# Editing a nanobody against a cupin barrel protein

The target is a Cupin 2 conserved barrel domain protein from the Terrabacteria group, and the sequence here may be just one domain of it. The binding site consists mostly of β-strands and neighbouring loops, with a mixture of hydrophobic, polar and charged side chains.

Target sequence: MKLDPGRVFRMAETNAPVAGCTVSQQIGAGKNPLWIFSLGEGTDISAEIYPYHKLLTVHTGRLALTGSLKGTVLEAGESLLTPTDVPVGMAAEEDTVYTEVEIQKEDIMNNAVKAGEAFRLADLVPYQEGRIVNMDVVHNDKMKFVVMAFDAGTGLSEHAAPGDALIFALDGEGIIGYEGQAHTLKAGEQFRFAKNGLHWVKAEKPFKMGLLLTLE

The binder is a 124-residue nanobody with three binding loops, CDR1, CDR2 and CDR3.

Starting design: QVQLQESGGGLVQAGGSLRLSCATSTHTFSTDRMAWFRQAPGKEREFVAVLEWDIGLIDYANSVKNRFTISRDNAKNTVYLQMNSLKPEDTAVYYCAAPRPGSYYYSPDPYANWGQGTQVTVSS

Residues are numbered sequentially along each chain, not by an antibody scheme. All structures and binding changes below are computed predictions, not observations. Each mutant is compared with the baseline, the best design so far, which at first is the starting design.

## 1. T31Y/I55V

Problem: If T31Y in CDR1 and I55V in CDR2 are the only differences from the baseline, does predicted binding stay the same?

Solution: Yes, roughly, and the baseline stands. The backbone of Thr31 hydrogen-bonds to the target's Lys144, whereas Tyr31 finds no lasting partner. Valine, one carbon shorter than isoleucine, still reaches the target's Leu211 but not Met148. Both lost contacts appear dispensable here.

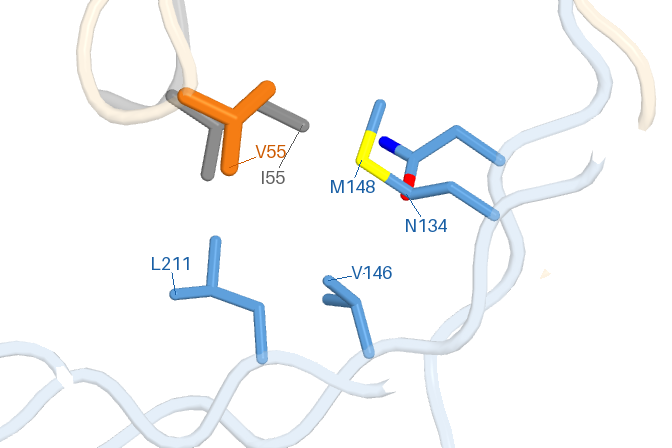
I55V near the target's Met148 and Leu211, with the old side chain in gray, the new one in orange and target residues in blue. Each close-up shows one of several predicted models, with close polar atoms joined by dashes; the text counts only contacts that most of the models share.

## 2. Y105F/Y106Q

Problem: Imagine the baseline with Y105F/Y106Q in CDR3. How does its predicted affinity compare?

Solution: It is comparable, so neither edit is kept. Phe105 lies against the target's Asn134 just as tyrosine does, suggesting that this contact needs no hydroxyl. Gln106 gives up the ring's packing against the target's Arg131 and Ile132 but preserves the hydrogen bond to the Ile132 backbone.

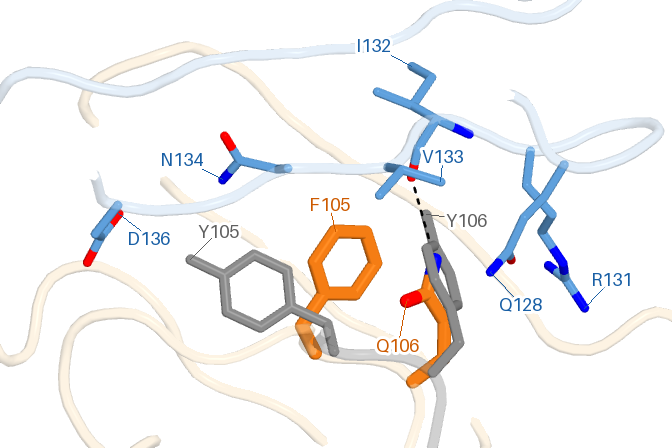
Y105F/Y106Q beside the target's Arg131, Ile132 and Asn134.

## 3. E52H/G102N

Problem: Is a mutant with E52H in CDR2 and G102N in CDR3 preferred over the baseline?

Solution: No, neither is predicted to bind better. Glu52 forms a salt bridge with the target's Lys144 and a hydrogen bond with Asn134, but also sits near the like-charged Asp136. His52 replaces all this with a hydrogen bond to Lys144, perhaps shedding attraction and repulsion together. Asn102 gains contact with the target's Ile108, to no net benefit.

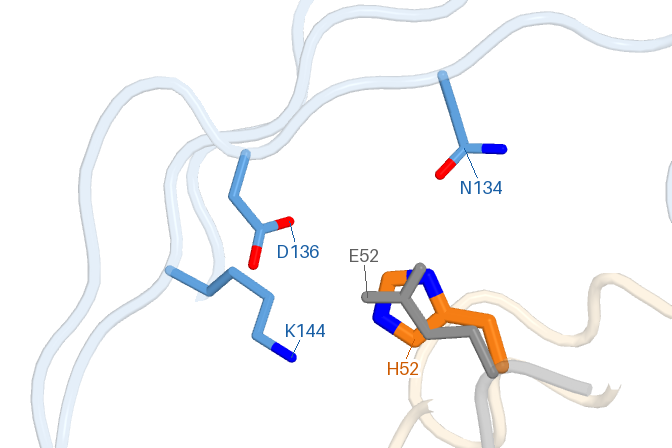
E52H among the target's Asn134, Asp136 and Lys144.

## 4. P101S/Y104F

Problem: What is P101S/Y104F, in CDR3, likely to do to binding?

Solution: Likely nothing, by the prediction. Pro101 rests on the target's Ile108 and His139, which serine only grazes. Phe104 keeps tyrosine's contacts with the target's Pro126, Val133 and Met135, a nonpolar patch that should suit either ring.

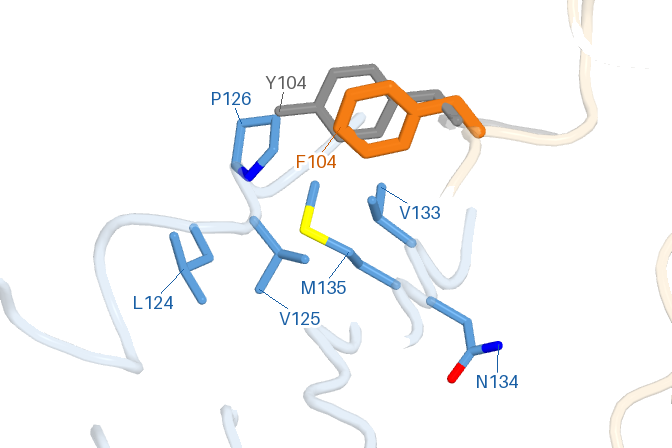
Y104F against the target's Pro126, Val133 and Met135.

## 5. D54E/G102R

Problem: With D54E in CDR2 and G102R in CDR3, does predicted binding remain the same?

Solution: Yes, it is about level. The longer Glu54 leaves aspartate's salt bridge with the target's Lys144 and engages His159, Pro162 and the Gly163 backbone. Arg102 reaches the target's Asn111. Elsewhere, CDR1 gains contacts while the binder's Tyr106 loses its hold, so gains and losses may cancel.

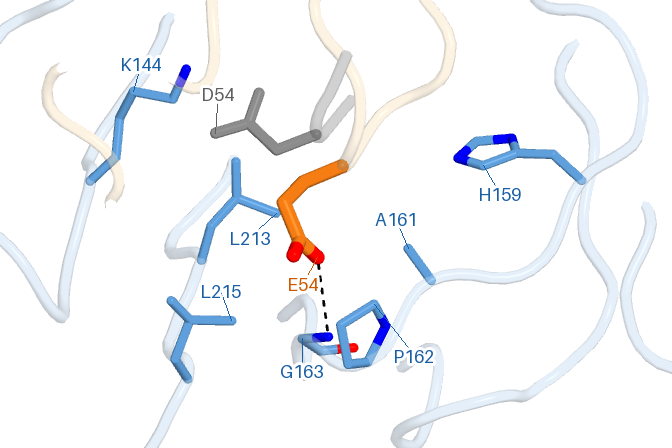
D54E with the target's Lys144, His159, Pro162 and Gly163.

## 6. E52N/P101I

Problem: Picture a version that differs only by E52N in CDR2 and P101I in CDR3. How does its affinity compare?

Solution: Predicted affinity is roughly unchanged. Asn52 only brushes the target's Asn134 and Lys144, again removing both a salt bridge and a nearby like charge. Ile101, nonpolar like proline, covers the same target residues, Ile108 and His139.

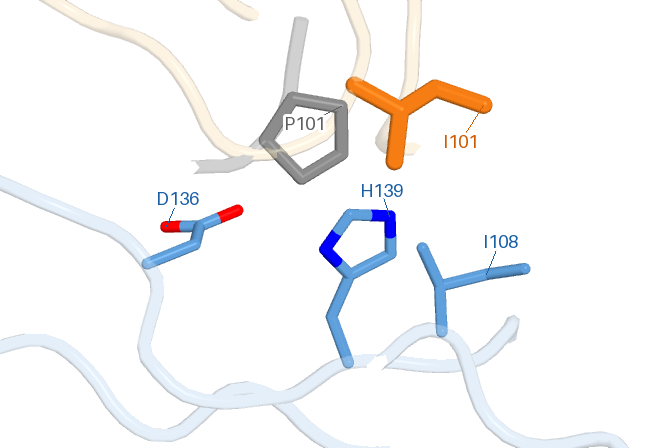
P101I next to the target's Ile108, Asp136 and His139.

## 7. R33E/G56Q

Problem: Is R33E in CDR1, together with G56Q in CDR2, preferred for engaging the target?

Solution: No, the baseline is predicted to bind better. The mutant cannot be placed on the target with confidence, so any explanation is tentative. Arg33 forms a salt bridge with the target's Asp136, which glutamate should repel. Glutamine also adds bulk where Gly56 skims the target's Leu156 and His159. Either edit could be responsible.

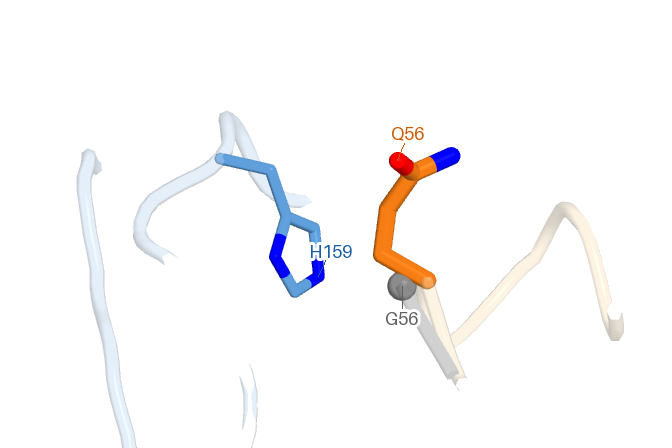
G56Q near the target's His159.

## 8. S103T/Y111K

Problem: What is S103T/Y111K, in CDR3, likely to do to binding?

Solution: It is predicted to enhance binding, and this mutant becomes the baseline. The edited residues' contacts do not explain why. Thr103, like serine, hardly meets the target's Asn134 and Met135, and binder position 111 has no persistent contact before or after. The effect may be indirect: among several shifts, the binder's Phe47 settles against the target's Arg131, and its Arg33 gains a hydrogen bond to the target's Asn134 backbone.

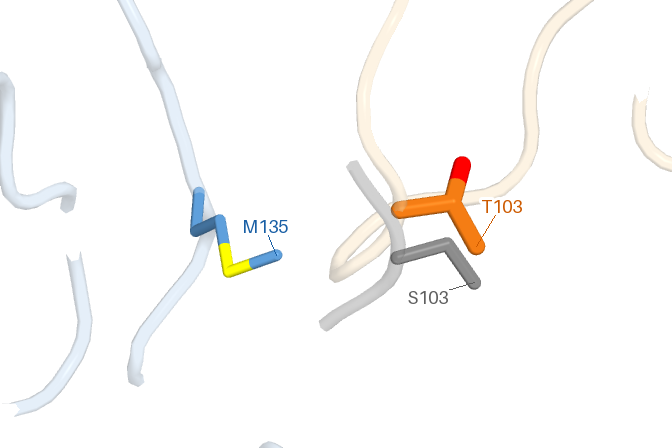
S103T beside the target's Met135.

## 9. F29Y/W53N

Problem: If F29Y in CDR1 and W53N in CDR2 are added, does predicted binding stay the same?

Solution: No, it increases, and both edits are carried forward. Phe29 touches the target's Asn140 and Lys144, while Tyr29 lies along His139, Asn140 and Asp141, a polar stretch that may suit its hydroxyl. Asn53 gives up tryptophan's contact with the target's Pro162 and only grazes His159. The binder's Lys65 and Gly102 also gain hydrogen bonds, to the target's Gly130 and Asp136 respectively. Neither edit can be credited alone.

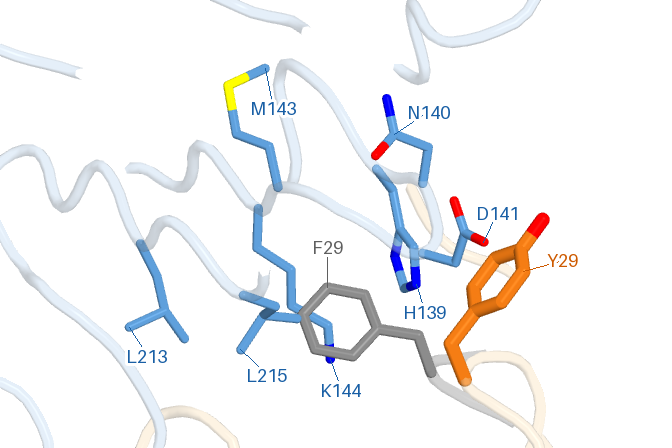
F29Y alongside the target's His139, Asn140, Asp141 and Lys144.

## 10. R33I/N53Y

Problem: Imagine the baseline with R33I in CDR1 and N53Y in CDR2. How does its affinity compare?

Solution: Predicted affinity is far lower. Isoleucine cannot replace arginine's salt bridge with the target's Asp136, and neither Ile33 nor Tyr53 holds a stable contact. The binder's Tyr29 also slips off the target's Asn140 and Asp141. The lost charge pair is a plausible cause, though Tyr53 may contribute.

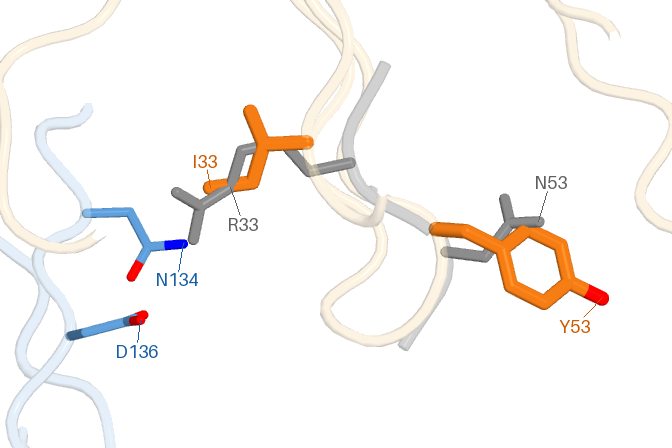
R33I/N53Y with the target's Asn134 and Asp136.

## 11. R33N/T103M

Problem: Is the mutant with R33N in CDR1 and T103M in CDR3 preferred over the baseline?

Solution: No, the baseline is predicted to bind far better. Met103 now packs against the target's Met135, but Asn33 loses the salt bridge to Asp136 and finds no substitute. This suggests that a short, neutral polar group cannot do arginine's job, and that the added packing does not compensate.

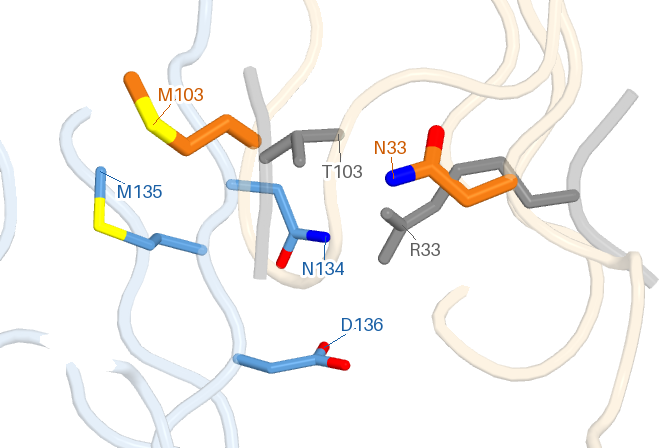
R33N/T103M near the target's Asn134, Met135 and Asp136.

## 12. L57V/Y105D

Problem: What are L57V in CDR2 and Y105D in CDR3 likely to do to binding?

Solution: They are predicted to diminish it greatly. Leu57 touches the target's Ile132 and Asn134, but the shorter valine reaches only Asn134. Tyr105 hydrogen-bonds to the Ile132 backbone and lies against Asn134, and aspartate does neither. Both edits uncover the same strand, which probably needs larger, less polar partners.

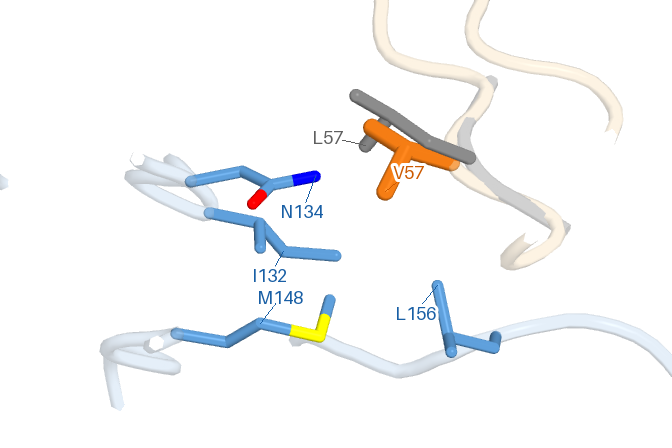
L57V with the target's Ile132, Asn134, Met148 and Leu156.

## 13. D54I/P101Y

Problem: If D54I in CDR2 and P101Y in CDR3 are the only differences, does predicted binding remain the same?

Solution: Yes, about the same, so the baseline stays. Ile54 cannot form a salt bridge with the target's Lys144, but still packs against it and trades Leu215 for Leu213. The binder's Asp32 loses its bridge to that lysine too, so hydrophobic contact may be standing in for charge. Tyr101 keeps proline's contacts with the target's Met109, Asp136 and His139.

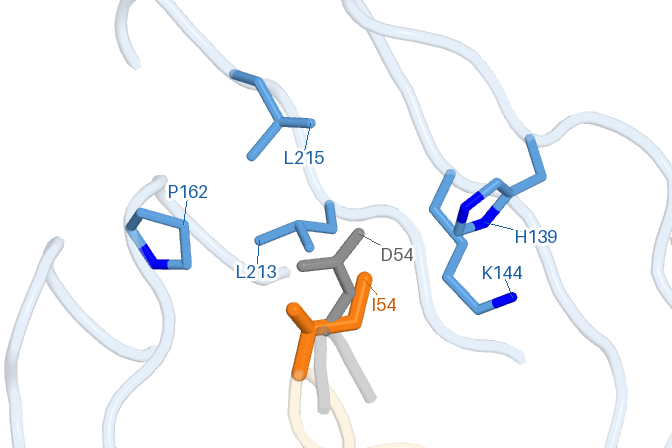
D54I beside the target's Lys144, Leu213 and Leu215.

## 14. N53L/T103S

Problem: Picture the baseline with N53L in CDR2 and T103S in CDR3. How does its affinity compare?

Solution: Predicted affinity is lower. Both positions remain at the fringe, 53 by the target's His159 and 103 by its Asn134 and Met135, so their own contacts offer no explanation. Elsewhere, some contacts form, but the binder's Leu57 leaves the target's Ile132, and the hydrogen bonds from its Lys65 and Gly102 disappear.

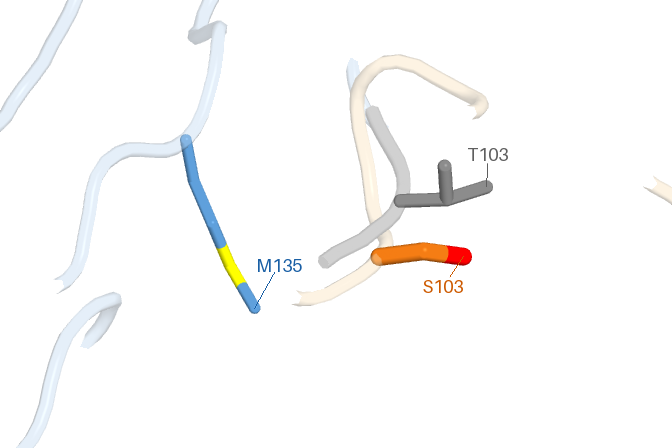
T103S near the target's Met135.

## 15. P101S/Y106N

Problem: Is P101S/Y106N, in CDR3, preferred for engaging the target?

Solution: No, the prediction favors the baseline. Ser101 gains a hydrogen bond to the target's Asp136 but loses Met109 and His139. Asn106 keeps tyrosine's hydrogen bond to the target's Gln128, without the packing against Gln128 and Arg131. Ser101 and Gln106 are each tolerated in mutants of the starting design, so the cost may reflect the combined losses or the changed baseline.

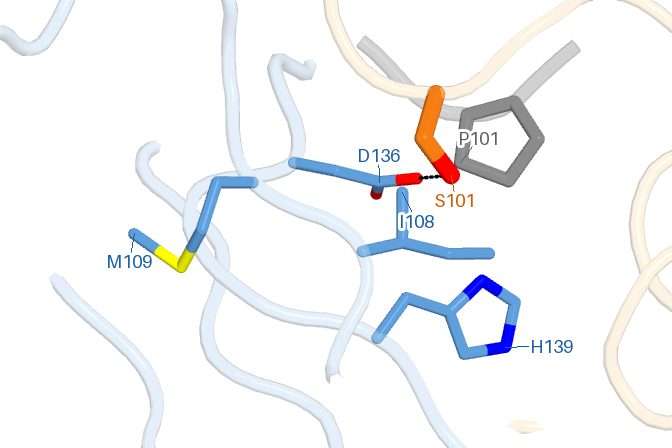
P101S among the target's Ile108, Met109, Asp136 and His139.

## 16. Y29S/T103S

Problem: What are Y29S in CDR1 and T103S in CDR3 likely to do to binding?

Solution: Likely nothing, as modelled, and neither is kept. Ser29 still touches the target's Asn140 and Asp141, and its backbone hydrogen-bonds to His139, so a ring seems optional here. Ser103 stays at the fringe. Its tolerance in this pairing hints that N53L is the costlier edit in mutant 14.

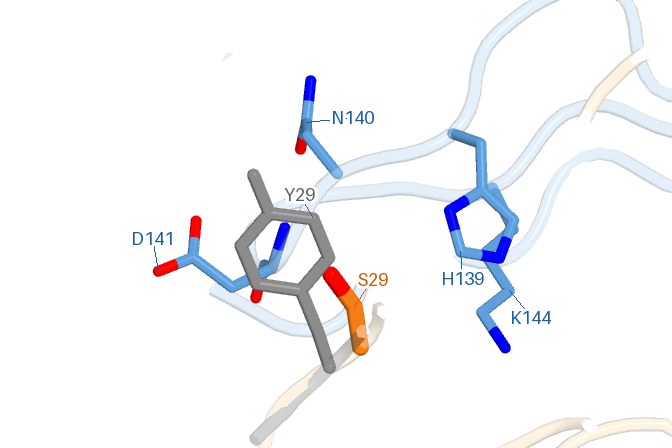
Y29S by the target's His139, Asn140 and Asp141.

## 17. G102Y/Y106F

Problem: With G102Y/Y106F in CDR3, does predicted binding stay the same?

Solution: No, it increases, and the mutant becomes the baseline. Gly102 offers only a backbone hydrogen bond to the target's Asp136. Tyr102 keeps it, packs against the target's Ile108 to Asn110 and Asp136 to His139, and hydrogen-bonds to the backbones of Ile108 and His139. A ring with a polar tip seems to fill this space as asparagine and arginine do not in earlier mutants. Phe106 loses the hydrogen bond to the target's Gln128 but retains its packing and adds Val133. The contacts point toward Tyr102, although no mutant separates the two edits.

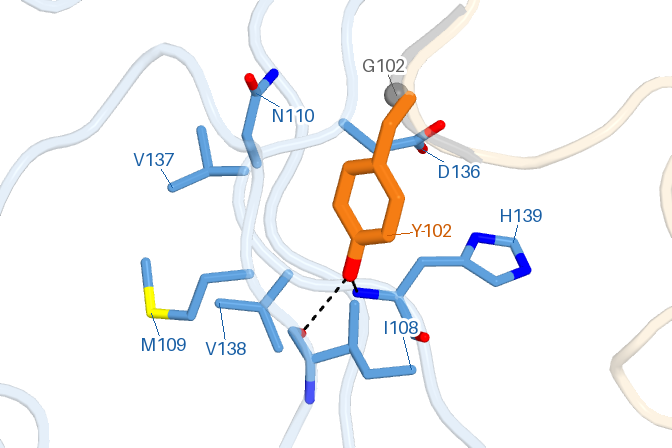
G102Y with the target's Ile108, Met109, Asn110, Asp136, Val137, Val138 and His139.

## 18. R33K/D54S

Problem: Imagine the baseline with R33K in CDR1 and D54S in CDR2. How does its affinity compare?

Solution: Predicted affinity is far lower. Lys33 keeps the positive charge yet misses the target's Asp136 and only brushes Asn134, perhaps because it lacks arginine's reach and broad guanidinium tip. Ser54 loses both the salt bridge to the target's Lys144 and the packing against Lys144 and Pro162. Other replacements at 54 are tolerated, which casts suspicion on R33K, though those side chains keep firmer contacts than serine.

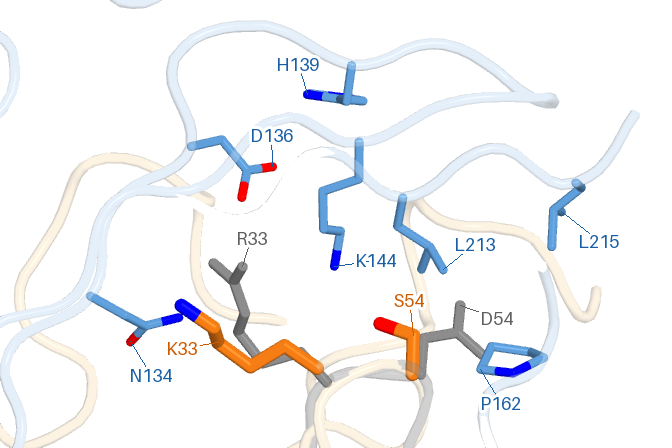
R33K/D54S with the target's Asn134, Asp136, Lys144 and Pro162.

## The best design

The best design is mutant 17, which carries F29Y/W53N/G102Y/S103T/Y106F/Y111K. It is predicted to bind far better than the starting design, and its interface is modelled with confidence.

Final design: QVQLQESGGGLVQAGGSLRLSCATSTHTYSTDRMAWFRQAPGKEREFVAVLENDIGLIDYANSVKNRFTISRDNAKNTVYLQMNSLKPEDTAVYYCAAPRPYTYYFSPDPKANWGQGTQVTVSS

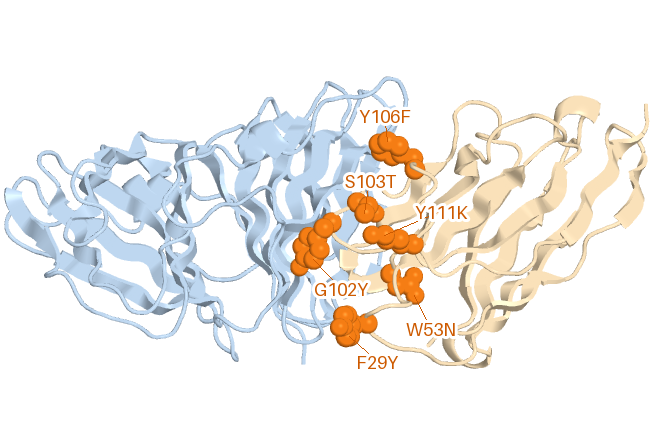
The whole final complex, with the target in pale blue, the binder in pale orange and the side chains that differ from the start as orange spheres.

## What this target wants

The predictions favor arginine at binder position 33, paired with the target's Asp136. Every mutant that replaces it fares worse, even with lysine, although each carries a second edit.

They also favor broad coverage of the target strand from Ile132 to Met135, with leucine at binder position 57 and aromatic rings at 104 and 105. Tyrosine at 102 fills the space between the target's Ile108 and His139, and is favored together with phenylalanine at 106, against Gln128, Arg131 and Val133.

The binder's Asp32, Glu52 and Asp54 pair with the target's Lys144, but these charges appear more negotiable than Arg33. Positions 29 and 101 accept varied side chains. Asn53, Thr103 and Lys111 arrive in favored pairs of edits, though direct contacts do not explain their value.

The predictions argue against replacing Arg33, shortening Leu57 while putting an acid at 105, and shrinking 101 and 106 together to small polar residues. More tentatively, they disfavor leucine or tyrosine in place of Asn53.